# Antibody Fv designs against Acidilobus ribonuclease P protein component 2

Target, ribonuclease P protein component 2 from Acidilobus: MITKPSGRPERKARVRRRYIVFEVLTAAELKEDSVRRALESKFQEIFGSESLVLSSFKVIHYDSRLHRGIVRVKSKYTDYAMAVMGLVREIDGVGLLMYPIATSGTVRRAMRKLQKS

Starting Fv, with VH and VL each numbered sequentially: VH: QVQLVQSGAEVKKPGASVKVSCKASGYTFTVYQDNWVRQAPGQGLEWMGLIYSLPGITNYAQKLQGRVTMTTDTSTSTAYMELRSLRSDDTAVYYCARVVFAGALLYWGQGTLVTVSS VL: DIQMTQSPSSLSASVGDRVTITCKASQNIRIFLGWYQQKPGKAPKRLIYSHSRLESGVPSRFSGSGSGTEFTLTISNLQPEDFATYYCQQDRGGSFTFGQGTKLEIK

All structures and binding changes here are computed predictions for each variant, and none is measured.

1. The first mutant combines VH Tyr52Phe, VH Val100Leu and VL Arg30Tyr. Tyr52 packs on target Leu87, Val100 has no steady contact, and Arg30 forms a salt bridge with target Glu90 and a hydrogen bond to the Gly93 backbone. The set is predicted to be highly unfavorable for binding. The VH contacts are unchanged, but Tyr30 only packs on target Gly95, and VL Arg92 also loses its bridge to Glu90. Stripping polar contacts from this target loop may be the cost.

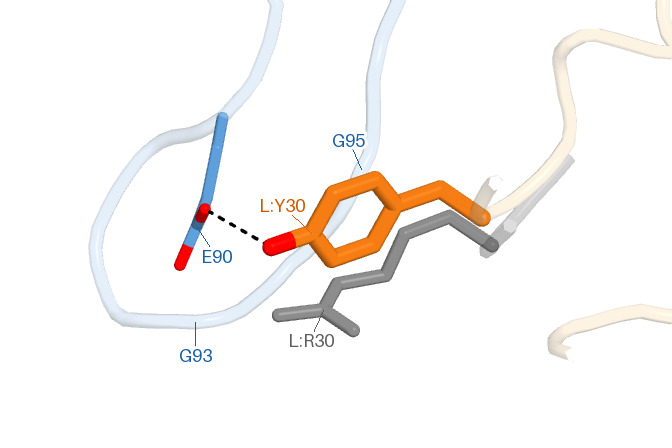
VL Arg30Tyr beside target Glu90, Gly93 and Gly95, with the old side chain gray, the new one orange and the target blue. In every panel, a dashed line is a polar contact in that particular model; the description keeps to bonds found in a majority of the models.

2. VH Ala102Gln, VL Ile31His and VL Arg53Met replace an alanine that grazes the target around Gly86 and residues that rest on target Gly95 and Leu25, respectively. The computed binding call is a large loss. Gln102 still only grazes, while His31 and Met53 hold no steady contact and the VL Arg92 bridge disappears. The lost VL packing is a plausible cause.

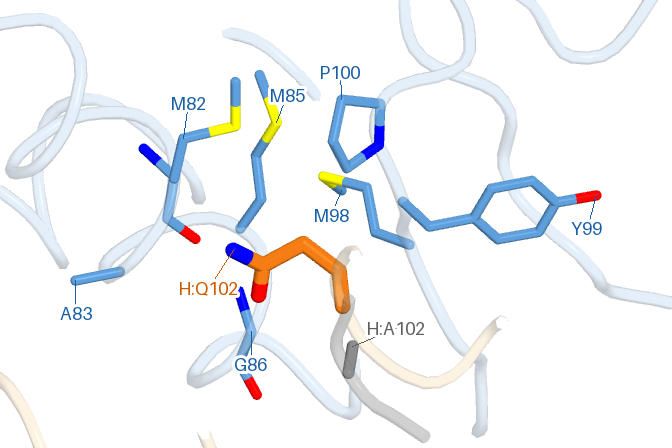
VH Ala102Gln with target Met82, Ala83, Met85, Gly86 and Met98 to Pro100.

3. VH Leu54Ile is paired with VH Val100Leu. Leu54, in CDR-H2, packs on target Phe47, Asp79, Tyr80 and Ala83, while Val100 has no steady contact. The modelled interface binds better, and this mutant becomes the incumbent. Ile54 keeps all but Tyr80, and Leu100 gains no partner. A branched isoleucine may fit these helices well, but the contacts do not explain the gain, and neither mutation is isolated.

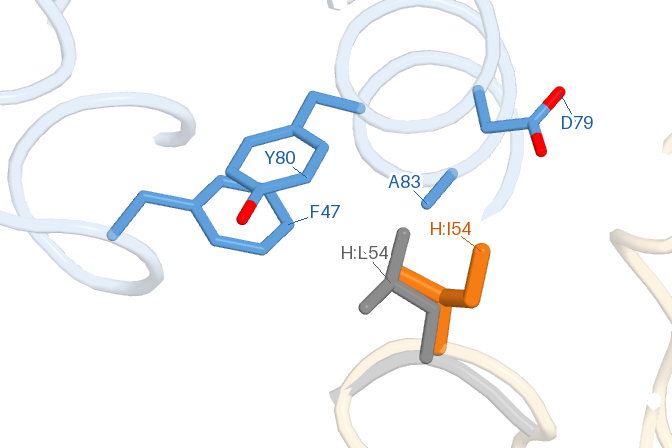
VH Leu54Ile with target Phe47, Asp79, Tyr80 and Ala83.

4. VH Ile57Lys and VL Glu55Gln alter a residue that brushes target Ile46 and one with no steady contact. Together they seem to diminish predicted affinity sharply. The complex cannot be modelled with confidence, so there are no new contacts to interpret.

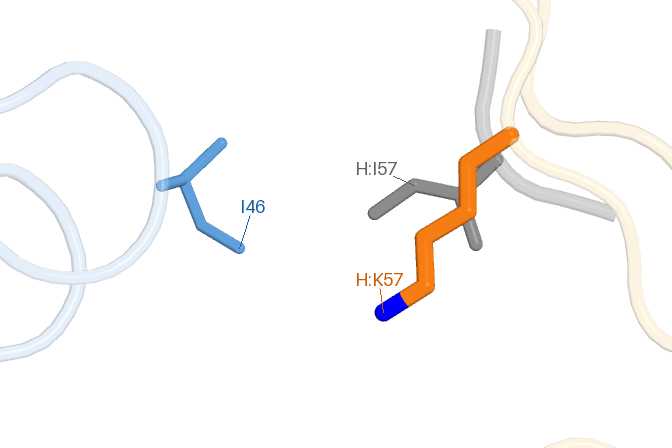
VH Ile57Lys, overlaid on the earlier design's pose, with target Ile46.

5. VH Ile57Lys now stands alone, again replacing the light contact with target Ile46. With it included, the binder is expected to underperform the incumbent by a wide margin. Lys57 finds no steady partner, and VL Asp91 loses a backbone hydrogen bond to target Arg89. A charge probably suits this hydrophobic edge poorly, which could also account for the previous result.

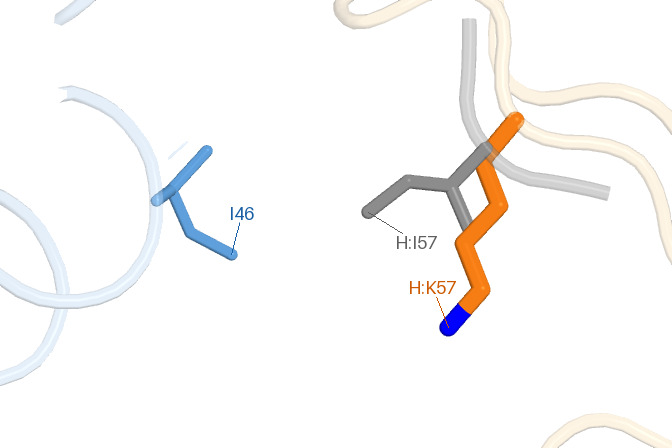
VH Ile57Lys near target Ile46.

6. VL Arg30Asp reverses the charge of the CDR-L1 residue that packs on and bridges to target Glu90 and bonds to the Gly93 backbone. It is predicted to be favorable for binding and joins the incumbent. Asp30 trades those contacts for a hydrogen bond to the target Gly95 backbone. A short polar side chain meeting the loop's main chain appears to be worth more than a long, flexible salt bridge.

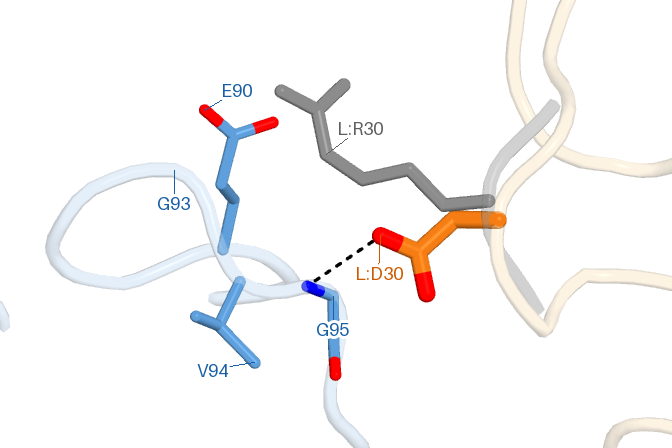
VL Arg30Asp with target Glu90, Gly93, Val94 and Gly95.

7. VH Ala102Met comes with VL Arg92Thr. Ala102 lightly touches target Met85, Gly86, Leu97 and Met98, and Arg92 bridges to target Glu90. The predicted binding call is a large loss. No reliable pose emerges, so crowding by methionine and removal of the bridge are both only candidate causes.

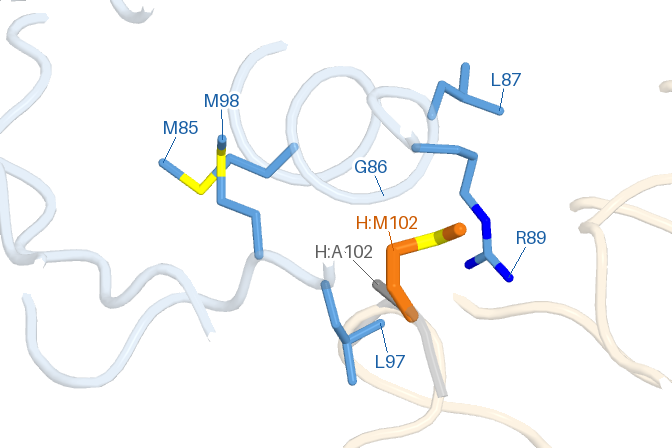
VH Ala102Met with target Met85, Gly86, Leu87, Arg89, Leu97 and Met98.

8. VH Ala102Gly trims the same lightly touching alanine, and VL Ile31Thr replaces a side chain packed on target Gly95 and Leu96. The modelled interface binds much worse. Gly102 still grazes the target, Thr31 has no steady contact, and VH Ile54 slips off target Asp79. Threonine may be too small and polar to replace isoleucine's packing.

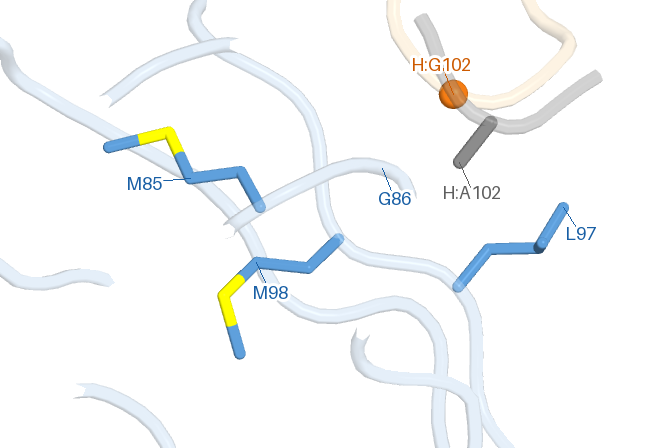
VH Ala102Gly with target Met85, Gly86, Leu97 and Met98.

9. VH Ala102Pro is combined with VL Arg53Gly, which removes the side chain lying on target Leu25. The pair seems to diminish predicted affinity greatly. Pro102 packs on target Pro100, and Gly53 has no steady partner. Proline may distort CDR-H3, or the uncovered Leu25 may be responsible.

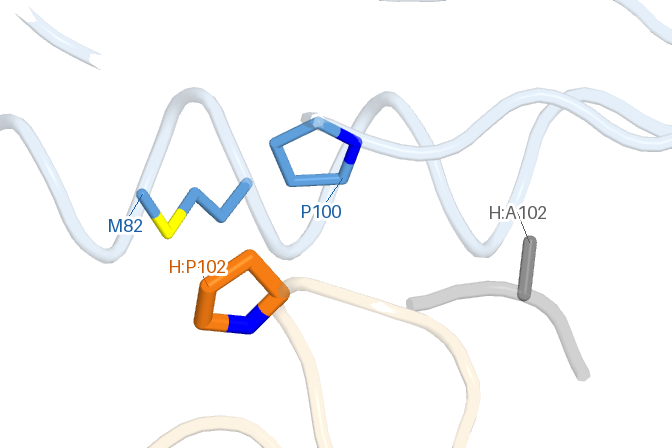
VH Ala102Pro, with the old binder overlaid on the new pose, beside target Met82 and Pro100.

10. VH Phe101Ser and VL Ile31Leu change the ring that sits on target Pro100 and the isoleucine on target Gly95 and Leu96. With both included, the binder is expected to underperform the incumbent. Ser101 merely brushes target Tyr99, Leu31 shifts to target Leu25, and VL Asp30 gains packing on Gly95. These new contacts probably fall short of replacing the aromatic ring and the original isoleucine fit.

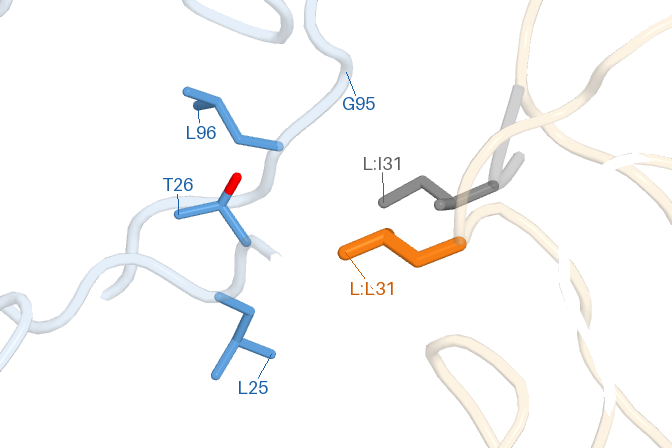
VL Ile31Leu with target Leu25, Thr26, Gly95 and Leu96.

11. This mutant carries VH Phe101Leu, VL Asp30Glu and VL Arg92Gly, at residues that contact target Pro100, the Gly95 backbone and Glu90, respectively. It is predicted to be strongly unfavorable for binding. Leu101 and Glu30 keep their partners, but the Glu90 bridge is gone. VL Ile31 moves from target Gly95 and Leu96 to Thr26, VH Ile54 leaves target Asp79, and VL Arg53 gains a bridge to target Glu23. The pattern suggests that the Fv shifts into a poorer fit.

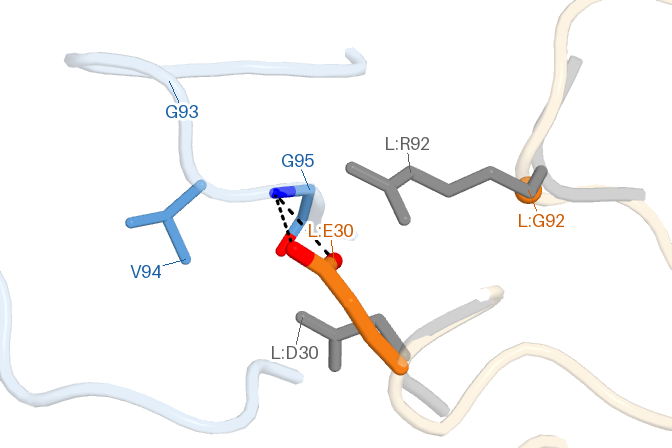
VL Asp30Glu and Arg92Gly, with the old binder overlaid on the new pose, beside target Gly93, Val94 and Gly95.

12. VH Phe101Thr and VL Arg92Ala again change the residues facing target Pro100 and Glu90. The computed binding call is a heavy loss. Thr101 still packs on Pro100, while Ala92 has no steady contact. The missing bridge is a likely contributor, although the smaller side chain at VH 101 may share the blame.

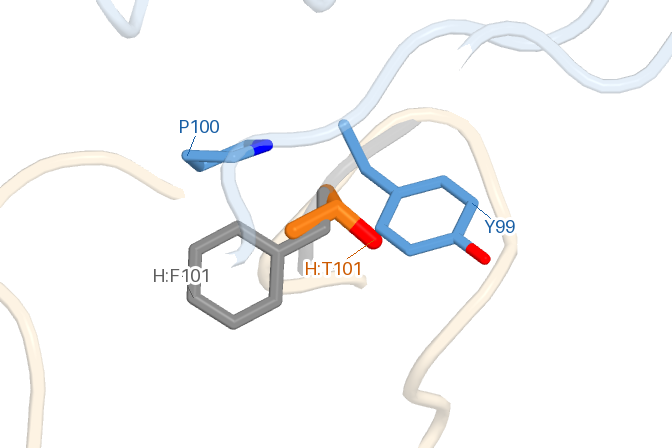
VH Phe101Thr with target Tyr99 and Pro100.

13. VH Val31His and VL Asp30Tyr enlarge a valine nestled against target Asp79, Met82 and Ala83 and the aspartate bonded to the target Gly95 backbone. The interface is predicted to bind far worse. The pose is too uncertain to read, but either ring could be too bulky for such a close approach.

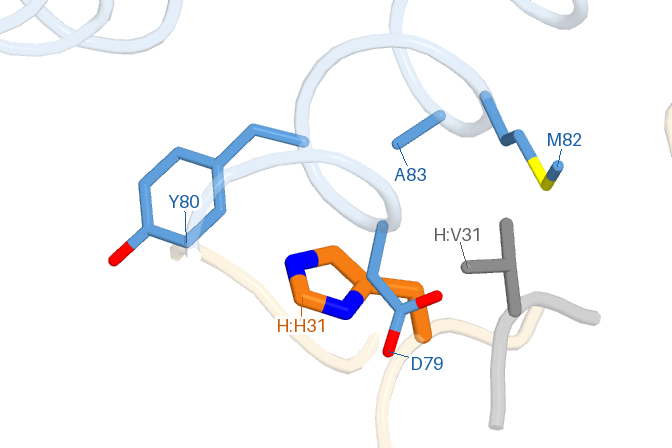
VH Val31His with target Asp79, Tyr80, Met82 and Ala83.

14. VL Ile31Arg and the framework mutation VL Tyr49Asn replace residues packed on target Gly95 and Leu96 and on Leu97, respectively. They seem to diminish predicted affinity severely. No dependable pose results, though charged and polar side chains are plausibly a poor match for this nonpolar stretch.

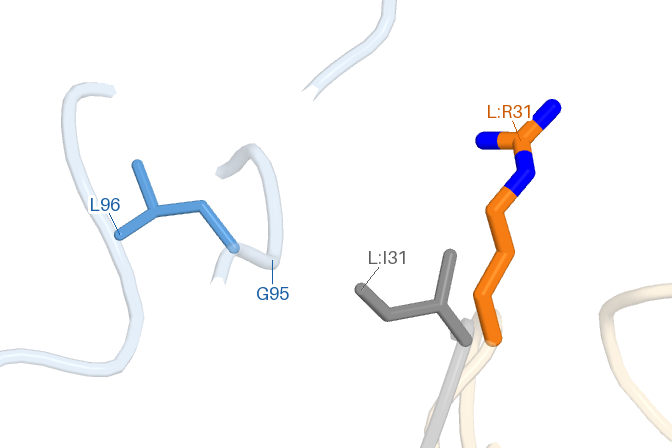
VL Ile31Arg, overlaid on the earlier design's pose, with target Gly95 and Leu96.

15. VL Arg53Val comes with VL Asp91Asn. Arg53 packs on target Leu25, and Asp91 holds target Arg89 through a salt bridge and a backbone hydrogen bond. With both included, the binder is expected to track the incumbent closely, and neither is carried forward. Val53 still packs on Leu25, and Asn91 keeps the hydrogen bond without the bridge. Those retained contacts appear to matter more than the two charges.

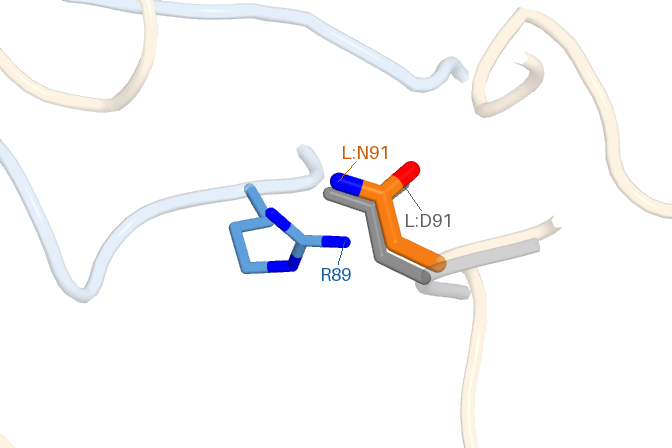
VL Asp91Asn with target Arg89.

16. VH Ala102Gly returns with VL Ile29Val and VL Asp30Asn. Ala102 lightly touches the target around Gly86, Ile29 has no steady contact, and Asp30 bonds to the target Gly95 backbone. The set is predicted to be favorable for binding and becomes the incumbent. Gly102 makes a backbone hydrogen bond to target Arg89, and Asn30 bonds to the backbones of both Gly93 and Gly95, helped perhaps by an amide that can donate as well as accept. Val29 stays out of contact, VL Phe32 gains packing on target Glu90, and VL Ile31 loses Leu96. No single mutation can be credited, but glycine's acceptance here points to Ile31Thr as the likelier problem in mutant 8.

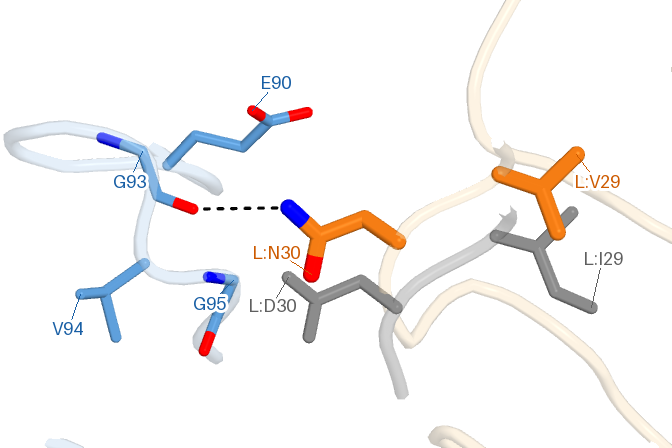
VL Asp30Asn and Ile29Val with target Glu90, Gly93, Val94 and Gly95.

Mutant 16 is the best design overall, with a confidently modelled interface and far better predicted binding than the start. It carries VH Leu54Ile, Val100Leu and Ala102Gly, and VL Ile29Val and Arg30Asn.

Final sequence: VH: QVQLVQSGAEVKKPGASVKVSCKASGYTFTVYQDNWVRQAPGQGLEWMGLIYSIPGITNYAQKLQGRVTMTTDTSTSTAYMELRSLRSDDTAVYYCARVLFGGALLYWGQGTLVTVSS VL: DIQMTQSPSSLSASVGDRVTITCKASQNVNIFLGWYQQKPGKAPKRLIYSHSRLESGVPSRFSGSGSGTEFTLTISNLQPEDFATYYCQQDRGGSFTFGQGTKLEIK

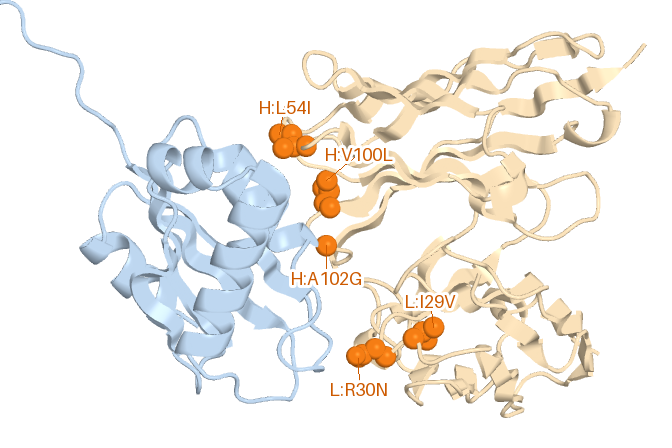
The final complex, with the target pale blue, the binder pale orange and side chains that differ from the start as orange spheres.

On the target's helices, the predictions favor compact hydrophobic residues: VH Val31 and Ile54 around Asp79 and Ala83, and Ile57 near Ile46. VH Thr30, Tyr52 and Pro55 keep their contacts with target Asp79, Leu87 and Ile46. Along the target's strands, they favor VH Phe101 on Tyr99 and Pro100, VL Tyr49 on Leu97, and a side chain at VL 53 that packs on Leu25, whether arginine or valine.

At the target loop from Arg89 to Leu96, the predictions favor a short polar residue, asparagine or aspartate, at VL 30 to bond with the backbone. They also favor packing from VL Ile31 and Phe32, VL Arg92 opposite Glu90, and glycine or alanine at VH 102. The charge on VL Asp91 looks dispensable.

The clearest thing to avoid is lysine at VH 57. Rings at VL 30 or VH 31, larger residues at VH 102, and replacements for VH Phe101, VL Ile31, VL Tyr49 or VL Arg92 also accompany predicted losses, though each appears only in combination with other mutations.